Designing a nanobody against an antibiotic biosynthesis monooxygenase

The surface this nanobody covers is a largely nonpolar patch where helices lie beside strands. It belongs to an antibiotic biosynthesis monooxygenase from Deinococcus psychrotolerans, and the sequence shown may be one domain of it. All structures and outcomes here are computed, and none has been checked by experiment.

Target: MMSTSVFIRHVTQPGERETVHSIWERHMAPNITTNGDHEAYFYCFDDNNQDVIVVYQQYTNAESAASFLQTPAYLAYLQEVEPYLMGPAEVTAASPIWVKKTS

Starting nanobody: QVQLVESGGGSVQAGGSLRLSCAASGQISSFQVVGWFRQAPGKEREGVAALFTVFKVAYYADSVKGRFTVSLDNAKNTVYLQMNSLKPEDTALYYCAASHRLSAPPFDPNSYQYWGQGTQVTVSA

Predicted starting complex, target first:
């Protein structure tokens, strides 16, 4: 099975980026930390747009990516965060065809 | 403004096959999830199949696993449900649904923003 890369871009309501971050940290960070199918996760603030969050994540396969969306943690996060977002995330799934090895 | 239109319903004898189509007025590639639901008279609407389009992962109700296949054709802007080995209990009005959100659970109707009007499938013994 091939790893699945997921690129996500969120635009928050004006001034709510830290609110979105706090909600994500309560629901998502603990569950990502313990999830063996998350091969990588980068939660980033856009340095040039104060209302933008960009996320890179990598899963062991597409099925594990889809399964994470059905977890209680993700559902709780989605319900709480939605009022602070400017709409649906931009989501791109991709195949990592070259990955720098880190040790 | 998104419109979904189902087609391909009809009458078939048990053991037969039908392919349902769901044409979208907007780009279907912009949806994060597409699904098929069905409702028989006097019953609640139930999820049949769903496809997380970004991940290309499909889910099926236990009652249809191995018989039904959901697929997406971006070039034709159409979602399909291939139904094989049909049984009388598959008789229902079949609805196509879609959402721009990465919504879960895939068989919860509330996960979907847009709905078609439905196409009737009737399977005789």
């Amino acid at each position: 099975m091939m790893s699945t890369s997921v690129f996500i871009r969120h635009v928050t309501q004006p001034g709510e980026r830290e609110t979105v971050h706090s909600i994500w940290e309560r629901h998502m960070a603990p569950n990502i930390t313990t999830n063996g199918d998350h091969e990588a996760y980068f939660y980033c603030f856009d340095d040039n747009n104060q209302d933008v969050i960009v996320v890179y994540q990598q899963y062991t396969n597409a099925e594990s990516a889809a399964s994470f969306l059905q977890t209680p943690a993700y559902l709780a996060y989605l319900q709480e965060v939605e009022p602070y977002l400017m709409g649906p995330a931009e989501v791109t799934a991709a195949s990592p065809i070259w990955v720098k090895k880190t040790s | 403004q998104v419109q979904l239109v189902e087609s391909g319903g009809g009458s078939v004898q048990a053991g037969g096959s039908l392919r349902l189509s769901c044409a979208a007025s907007g780009q279907i590639s912009s949806f994060q999830v597409v699904g098929w639901f069905r409702q028989a008279p006097g019953k609640e609407r139930e999820g049949v199949a769903a496809l997380f389009t970004v991940f290309k992962v499909a889910y099926y109700a236990d009652s249809v696993k191995g018989r039904f296949t959901v697929s997406l054709d971006n070039a034709k802007n159409t979602v399909y449900l291939q139904m094989n080995s049909l049984k009388p209990e598959d008789t229902a009005l079949y609805y196509c649904a879609a959402s721009h959100r990465l919504s879960a659970p895939p068989f919860d109707p509330n996960s979907y923003q847009y709905w078609g009007q439905g196409t009737q499938v009737t399977v005789s013994a």

Numbering runs sequentially along each chain, without an antibody scheme. At the start, the binder's CDR2 loop lies over the target's helical Ala62 to Gln70 and reaches Val6 and Ala93 on the strands, while CDR3 meets Leu69, Gln70, Tyr74 and Val91. Every substitution is in the binder, and each design is built on, and compared with, the best design so far.

1. Q: What happens with Y59S in CDR2 plus L102R and P106A in CDR3? A: Computed binding goes down sharply, so the starting design stays. Tyr59 originally rests on the target's Ala66 and Gln70 and hydrogen-bonds to the latter. Leu102 sits against the target's Leu69 and Val91, and Pro106 against Gln70. The variant has no reliable pose. Shortening two contacting side chains and bringing a charge to a nonpolar patch could each do harm, but their effects cannot be separated.

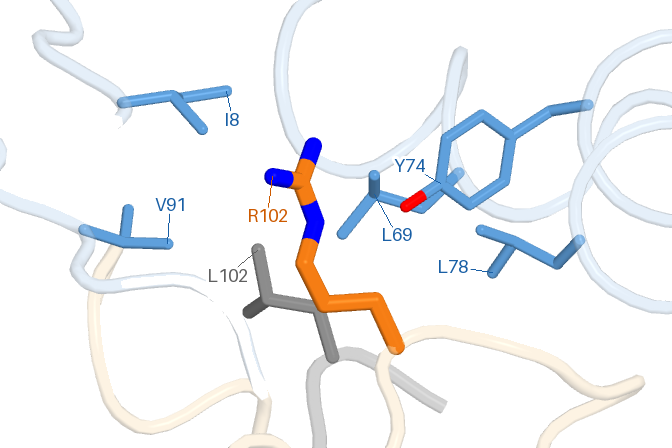
L102R, with the old side chain in gray, the new one in orange, and target residues including Leu69, Tyr74 and Val91 in blue. In every panel, a dashed line is a polar contact in that particular model; a bond that most other predictions lack is treated as absent in the text.

2. Q: How does the combination F55P, Y59R and P106S fare? A: It ranks far worse and is dropped. The binder's Phe55 bridges the target's strand residue Val6 and helical Ala65, Ala66 and Leu69, a span proline is unlikely to cover. The side chains at binder positions 59 and 106, both touching the target's Gln70, change too. With no dependable pose, the blame cannot be apportioned.

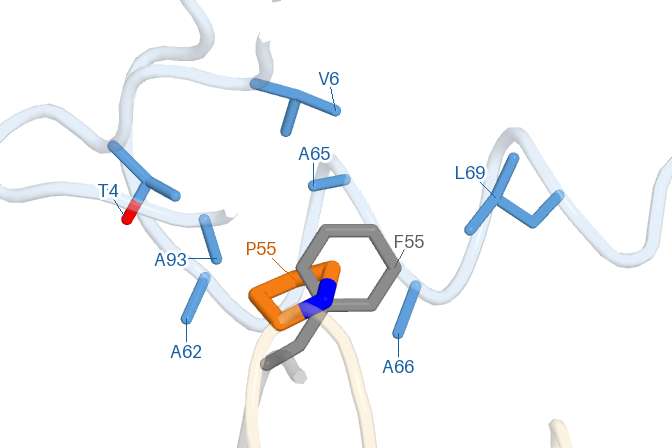
F55P with the target's Val6, Ala65, Ala66 and Leu69.

3. Q: What does P105S do in CDR3? A: It is predicted to destabilize the complex and is not kept. The binder's Pro105 only grazes the target's Leu75, so contacts explain little of why the serine variant cannot be placed reliably. A small polar residue may support the loop less well.

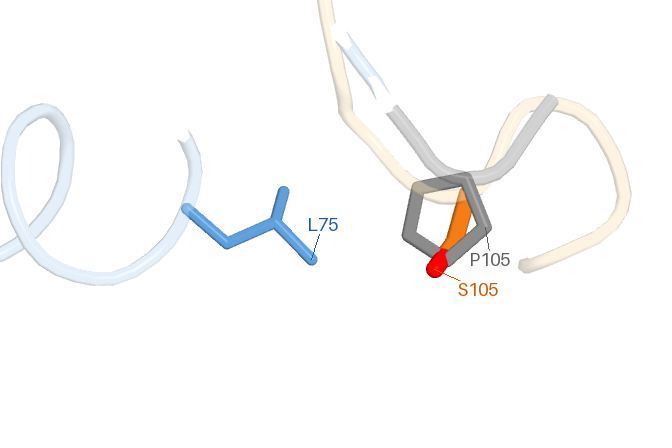
P105S beside the target's Leu75.

4. Q: And R101L, in the same loop? A: This design ranks worse, leaving the start in place. The binder's Arg101 makes only slight contact with the target's Glu82, and the variant's pose is uncertain. Leucine removes a possible charge attraction, but so faint a contact does not establish the cause.

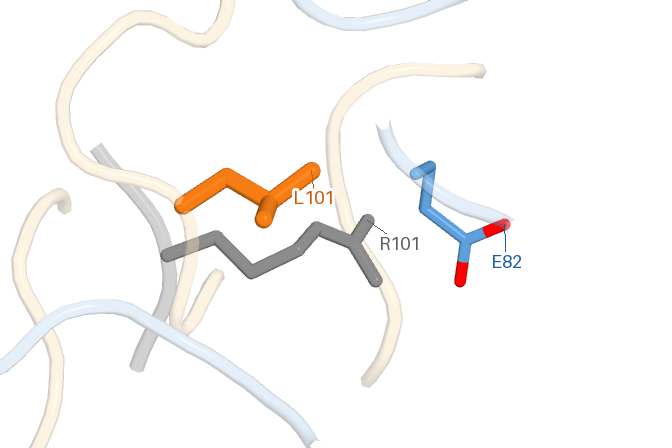
R101L near the target's Glu82.

5. Q: What comes of V57N in CDR2 with H100I and L102V in CDR3? A: Computed binding falls steeply, and all three are discarded. The binder's Val57 lies against the target's Ala62, Glu63 and Ala66, while His100 just brushes Pro88. Asparagine may suit the alanines poorly, and valine at binder position 102 may be too short to reach both Leu69 and Val91 on the target. No trustworthy pose is available to test either idea.

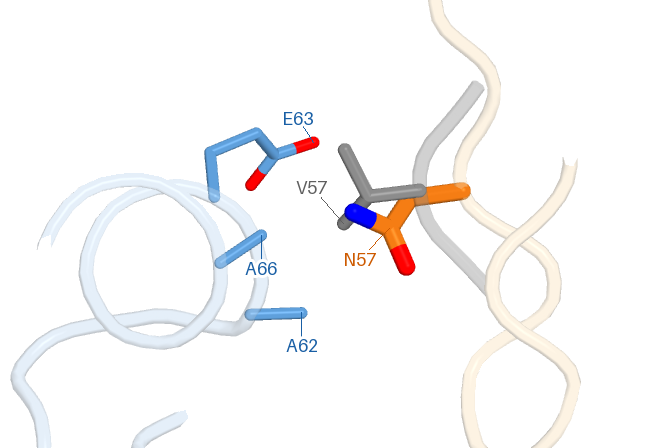
V57N with the target's Ala62, Glu63 and Ala66.

6. Q: What does F55P do alone? A: It ranks worse and is set aside. Without the ring that covers the target's Val6, Ala65, Ala66 and Leu69, the model finds no convincing pose. Proline offers less nonpolar surface and restricts the backbone, and either could matter. The drop is smaller than in design 2, suggesting that the other substitutions there add to the damage.

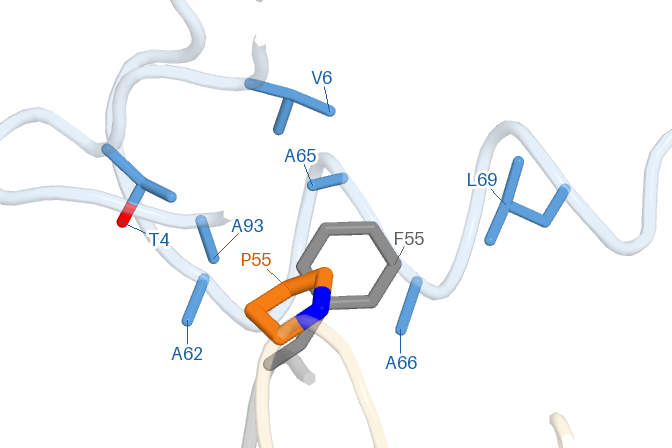
F55P among the target's Val6, Ala65, Ala66, Leu69 and Ala93.

7. Q: What follows from Q32Y in CDR1 with A104P and P105L in CDR3? A: Computed binding goes up, making this the best design so far. The binder's Gln32 only skims the target's Ala89 and Val91, whereas Tyr32 settles against Val91 and hydrogen-bonds to the Ala89 backbone. Binder position 104 trades the target's Leu69 for Leu75 and Leu78. Position 105 loses its faint touch on Leu75, with no consistent contact in its place. Broader nonpolar coverage plausibly helps, though no single substitution can take the credit. All three carry forward.

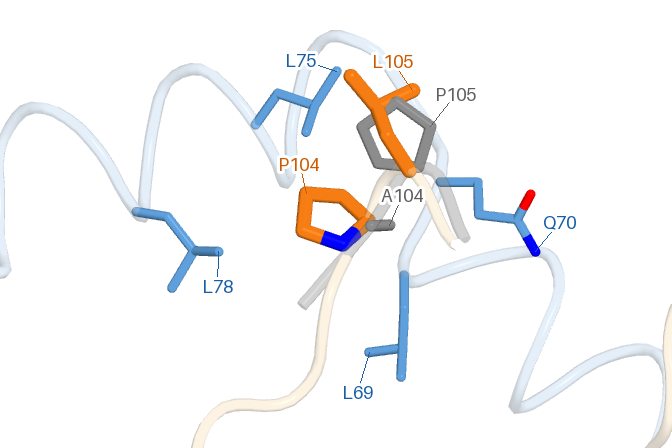
A104P and P105L with the target's Leu69, Gln70, Leu75 and Leu78.

8. Q: How does L102S affect the design? A: It is predicted to destabilize the complex severely, so design 7 stands. The binder's Leu102 spans the target's Leu69 and Val91, and the serine variant has no reliable placement. A short, polar side chain probably leaves this oily gap between helix and strand unfilled.

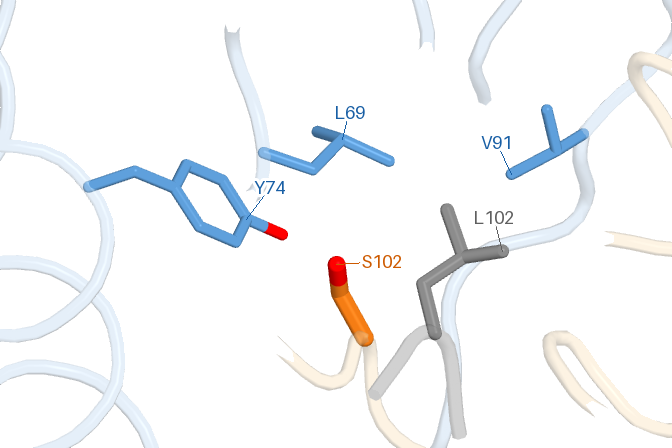
L102S with the target's Leu69, Tyr74 and Val91.

9. Q: What is the effect of V54D in CDR2? A: The design ranks far worse and is dropped. The binder's Val54 touches the target's Ala93, and with aspartate the pose becomes uncertain. Alanine's methyl group cannot compensate for stripping water from a charge, which is a likely reason for the loss.

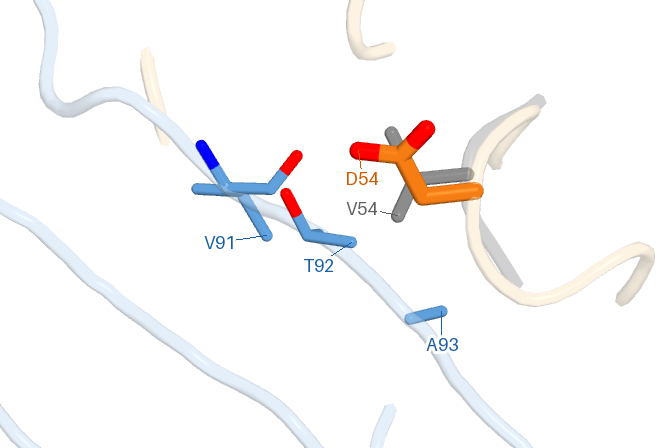
V54D beside the target's Val91, Thr92 and Ala93.

10. Q: What about L102H? A: Computed binding goes far down, and leucine stays. No dependable pose replaces its contacts with the target's Leu69 and Val91. Histidine has more bulk than serine but is flat and polar, so the site appears to need leucine's shape and nonpolar character as well as its size.

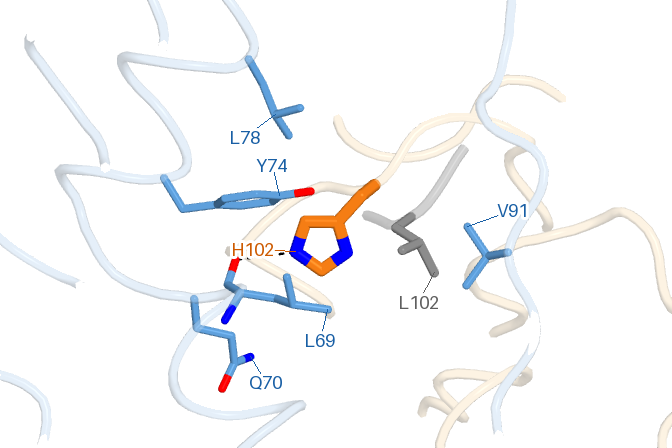
L102H with the target's Leu69, Tyr74, Leu78 and Val91.

11. Q: How do Y32V in CDR1 and F52I and Y59L in CDR2 work together? A: They rank far worse, and design 7 remains the base. The three rings they replace cover the target's Val91, Leu69, Ala66 and Gln70, and the two tyrosines hydrogen-bond to the Ala89 backbone and Gln70. The variant cannot be positioned with confidence. Smaller aliphatic side chains probably lack the reach and have no hydroxyl to offer, though which loss matters most is unknown.

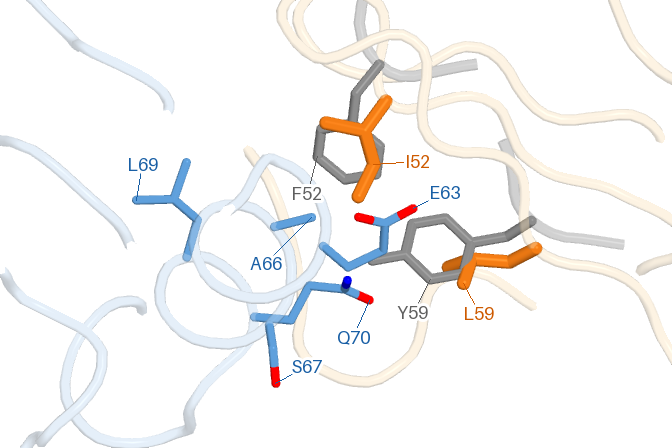
F52I and Y59L with the target's Ala66, Ser67, Leu69 and Gln70.

12. Q: What does P106I bring to CDR3? A: It is predicted to stabilize the complex and is carried forward. Proline and isoleucine both just brush the target's Gln70, so direct contact does not explain the gain. Elsewhere, the binder's Phe52 gains contact with Gln70, and Tyr59 shifts its hydrogen bond from Gln70 to the backbone of the target's Ser67. The nanobody may be seating itself a little differently on the helix.

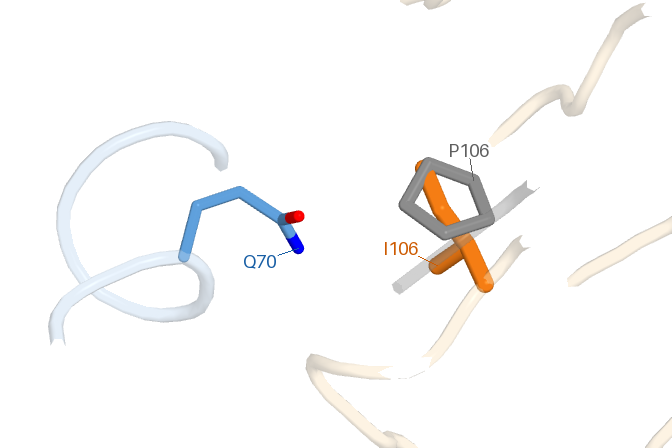
P106I beside the target's Gln70.

13. Q: What happens with F52Y in CDR2? A: It ranks better and becomes the best design so far. The ring still lies on the target's Ala66 and Leu69, and its contact with Gln70 becomes a hydrogen bond. The binder's Pro104 backbone also bonds to Gln70, while Tyr59 loses its bond to the Ser67 backbone. Tyrosine probably suits this spot because it keeps the nonpolar contact and gives the glutamine's amide a partner.

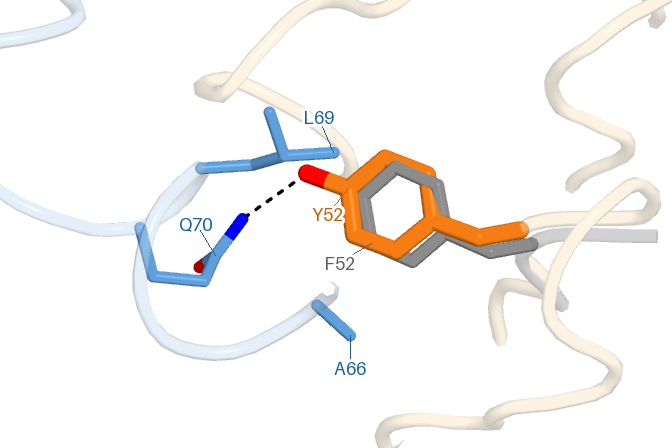
F52Y with the target's Ala66, Leu69 and Gln70.

14. Q: What results from H100R, R101G and P104A in CDR3? A: Computed binding rises, and all three are kept. Arg100, like histidine before it, only grazes the target's Pro88. The binder's Arg101 has by now settled against Pro88, and glycine gives up most of that contact. Restoring Ala104 preserves the backbone hydrogen bond to the target's Gln70 and the contacts with Tyr74 and Leu75, but loses Leu78. These thinner contacts do not explain the gain; a more flexible loop might.

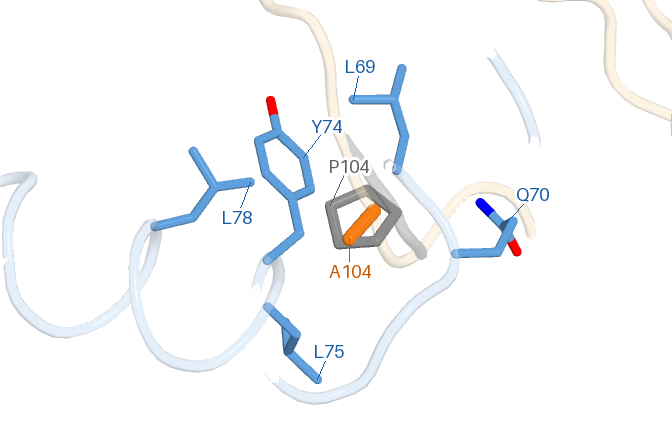
P104A with the target's Gln70, Tyr74, Leu75 and Leu78.

15. Q: How does F55I in CDR2 fare with L102W and A104M in CDR3? A: The set is predicted to destabilize the complex greatly, so design 14 holds. The binder's Phe55 now reaches the target's Thr4 and Ala93 as well as its earlier partners. Leu102 meets Leu69 and Val91 and bonds through its backbone to Tyr74, while Ala104 fits against Tyr74 and Leu75. The variant has no credible pose. Isoleucine may underfill its site, and tryptophan and methionine may crowd theirs, but none is tested alone.

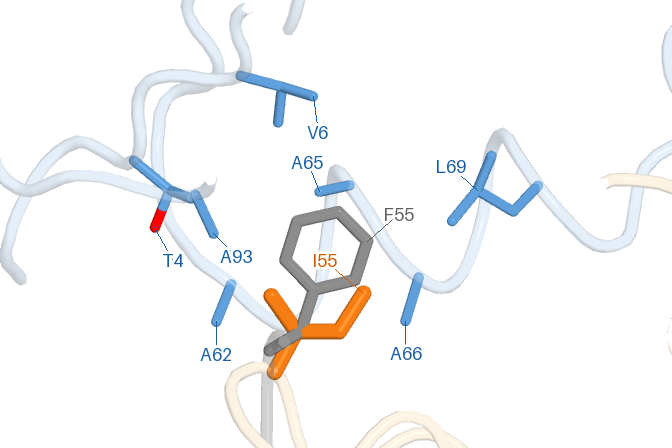
F55I with the target's Thr4, Val6, Ala65, Ala66, Leu69 and Ala93.

16. Q: What does S103R do in CDR3? A: Computed binding is about unchanged, and the substitution is not adopted. Serine lightly touches the target's Tyr74 and Leu78, and arginine touches Gln70, Leu78 and Glu82 just as lightly. No salt bridge appears, and the binder's Leu102 loses its backbone hydrogen bond to Tyr74. This position seems peripheral enough to tolerate a long, charged side chain.

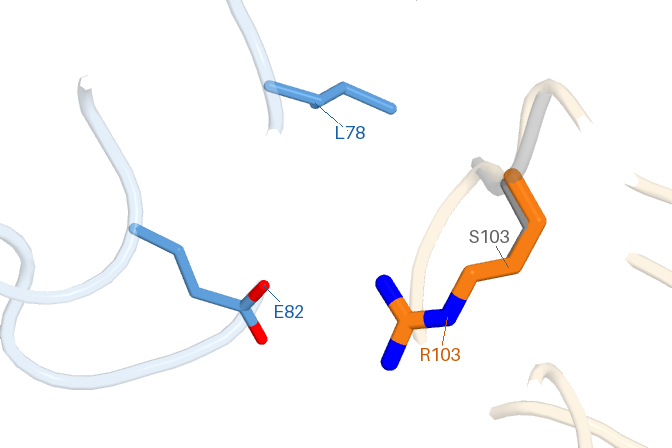
S103R near the target's Leu78 and Glu82.

Design 14 is the best overall, ranking far better than the start with a confidently predicted interface. It carries Q32Y, F52Y, H100R, R101G, P105L and P106I. In its model, Tyr32 hydrogen-bonds to the backbone of the target's Val91, Tyr59 again bonds to the Ser67 backbone, and Leu105 rests on Leu75.

Final nanobody: QVQLVESGGGSVQAGGSLRLSCAASGQISSFYVVGWFRQAPGKEREGVAALYTVFKVAYYADSVKGRFTVSLDNAKNTVYLQMNSLKPEDTALYYCAASRGLSALIFDPNSYQYWGQGTQVTVSA

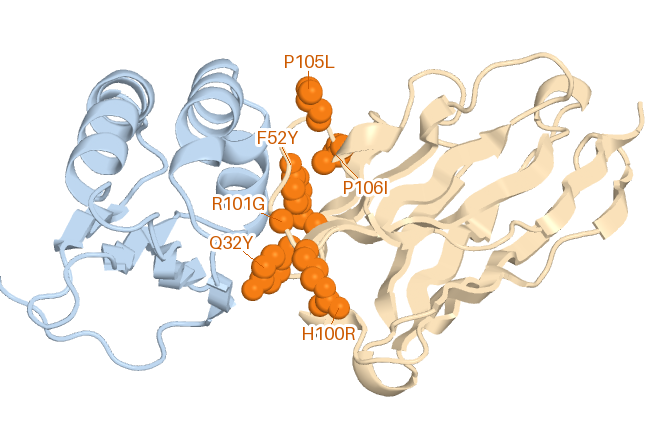
The whole final complex, with the target in pale blue, the binder in pale orange, and side chains that differ from the start as orange spheres.

The predictions favor a binder that fills the nonpolar seam between this target's helices and strands, with Phe55 over the target's Val6, Ala65, Ala66 and Leu69, and Leu102 between Leu69 and Val91. They also favor tyrosines at binder positions 32, 52 and 59, combining ring contact with hydrogen bonds to the Val91 backbone, Gln70 and the Ser67 backbone. The case is clearest at 52, the only one of these tested alone. Compact nonpolar residues at binder positions 57 and 104 and leucine at 105 complete the modelled cover of the helices, and isoleucine is preferred to proline at 106.

The predictions argue against polar residues at binder position 102, aspartate at 54 and proline at 55, and, less directly, against replacing the interface's aromatic rings. They also disfavor serine at 105 and leucine at 101 in the starting design, so even lightly touching CDR3 positions deserve care.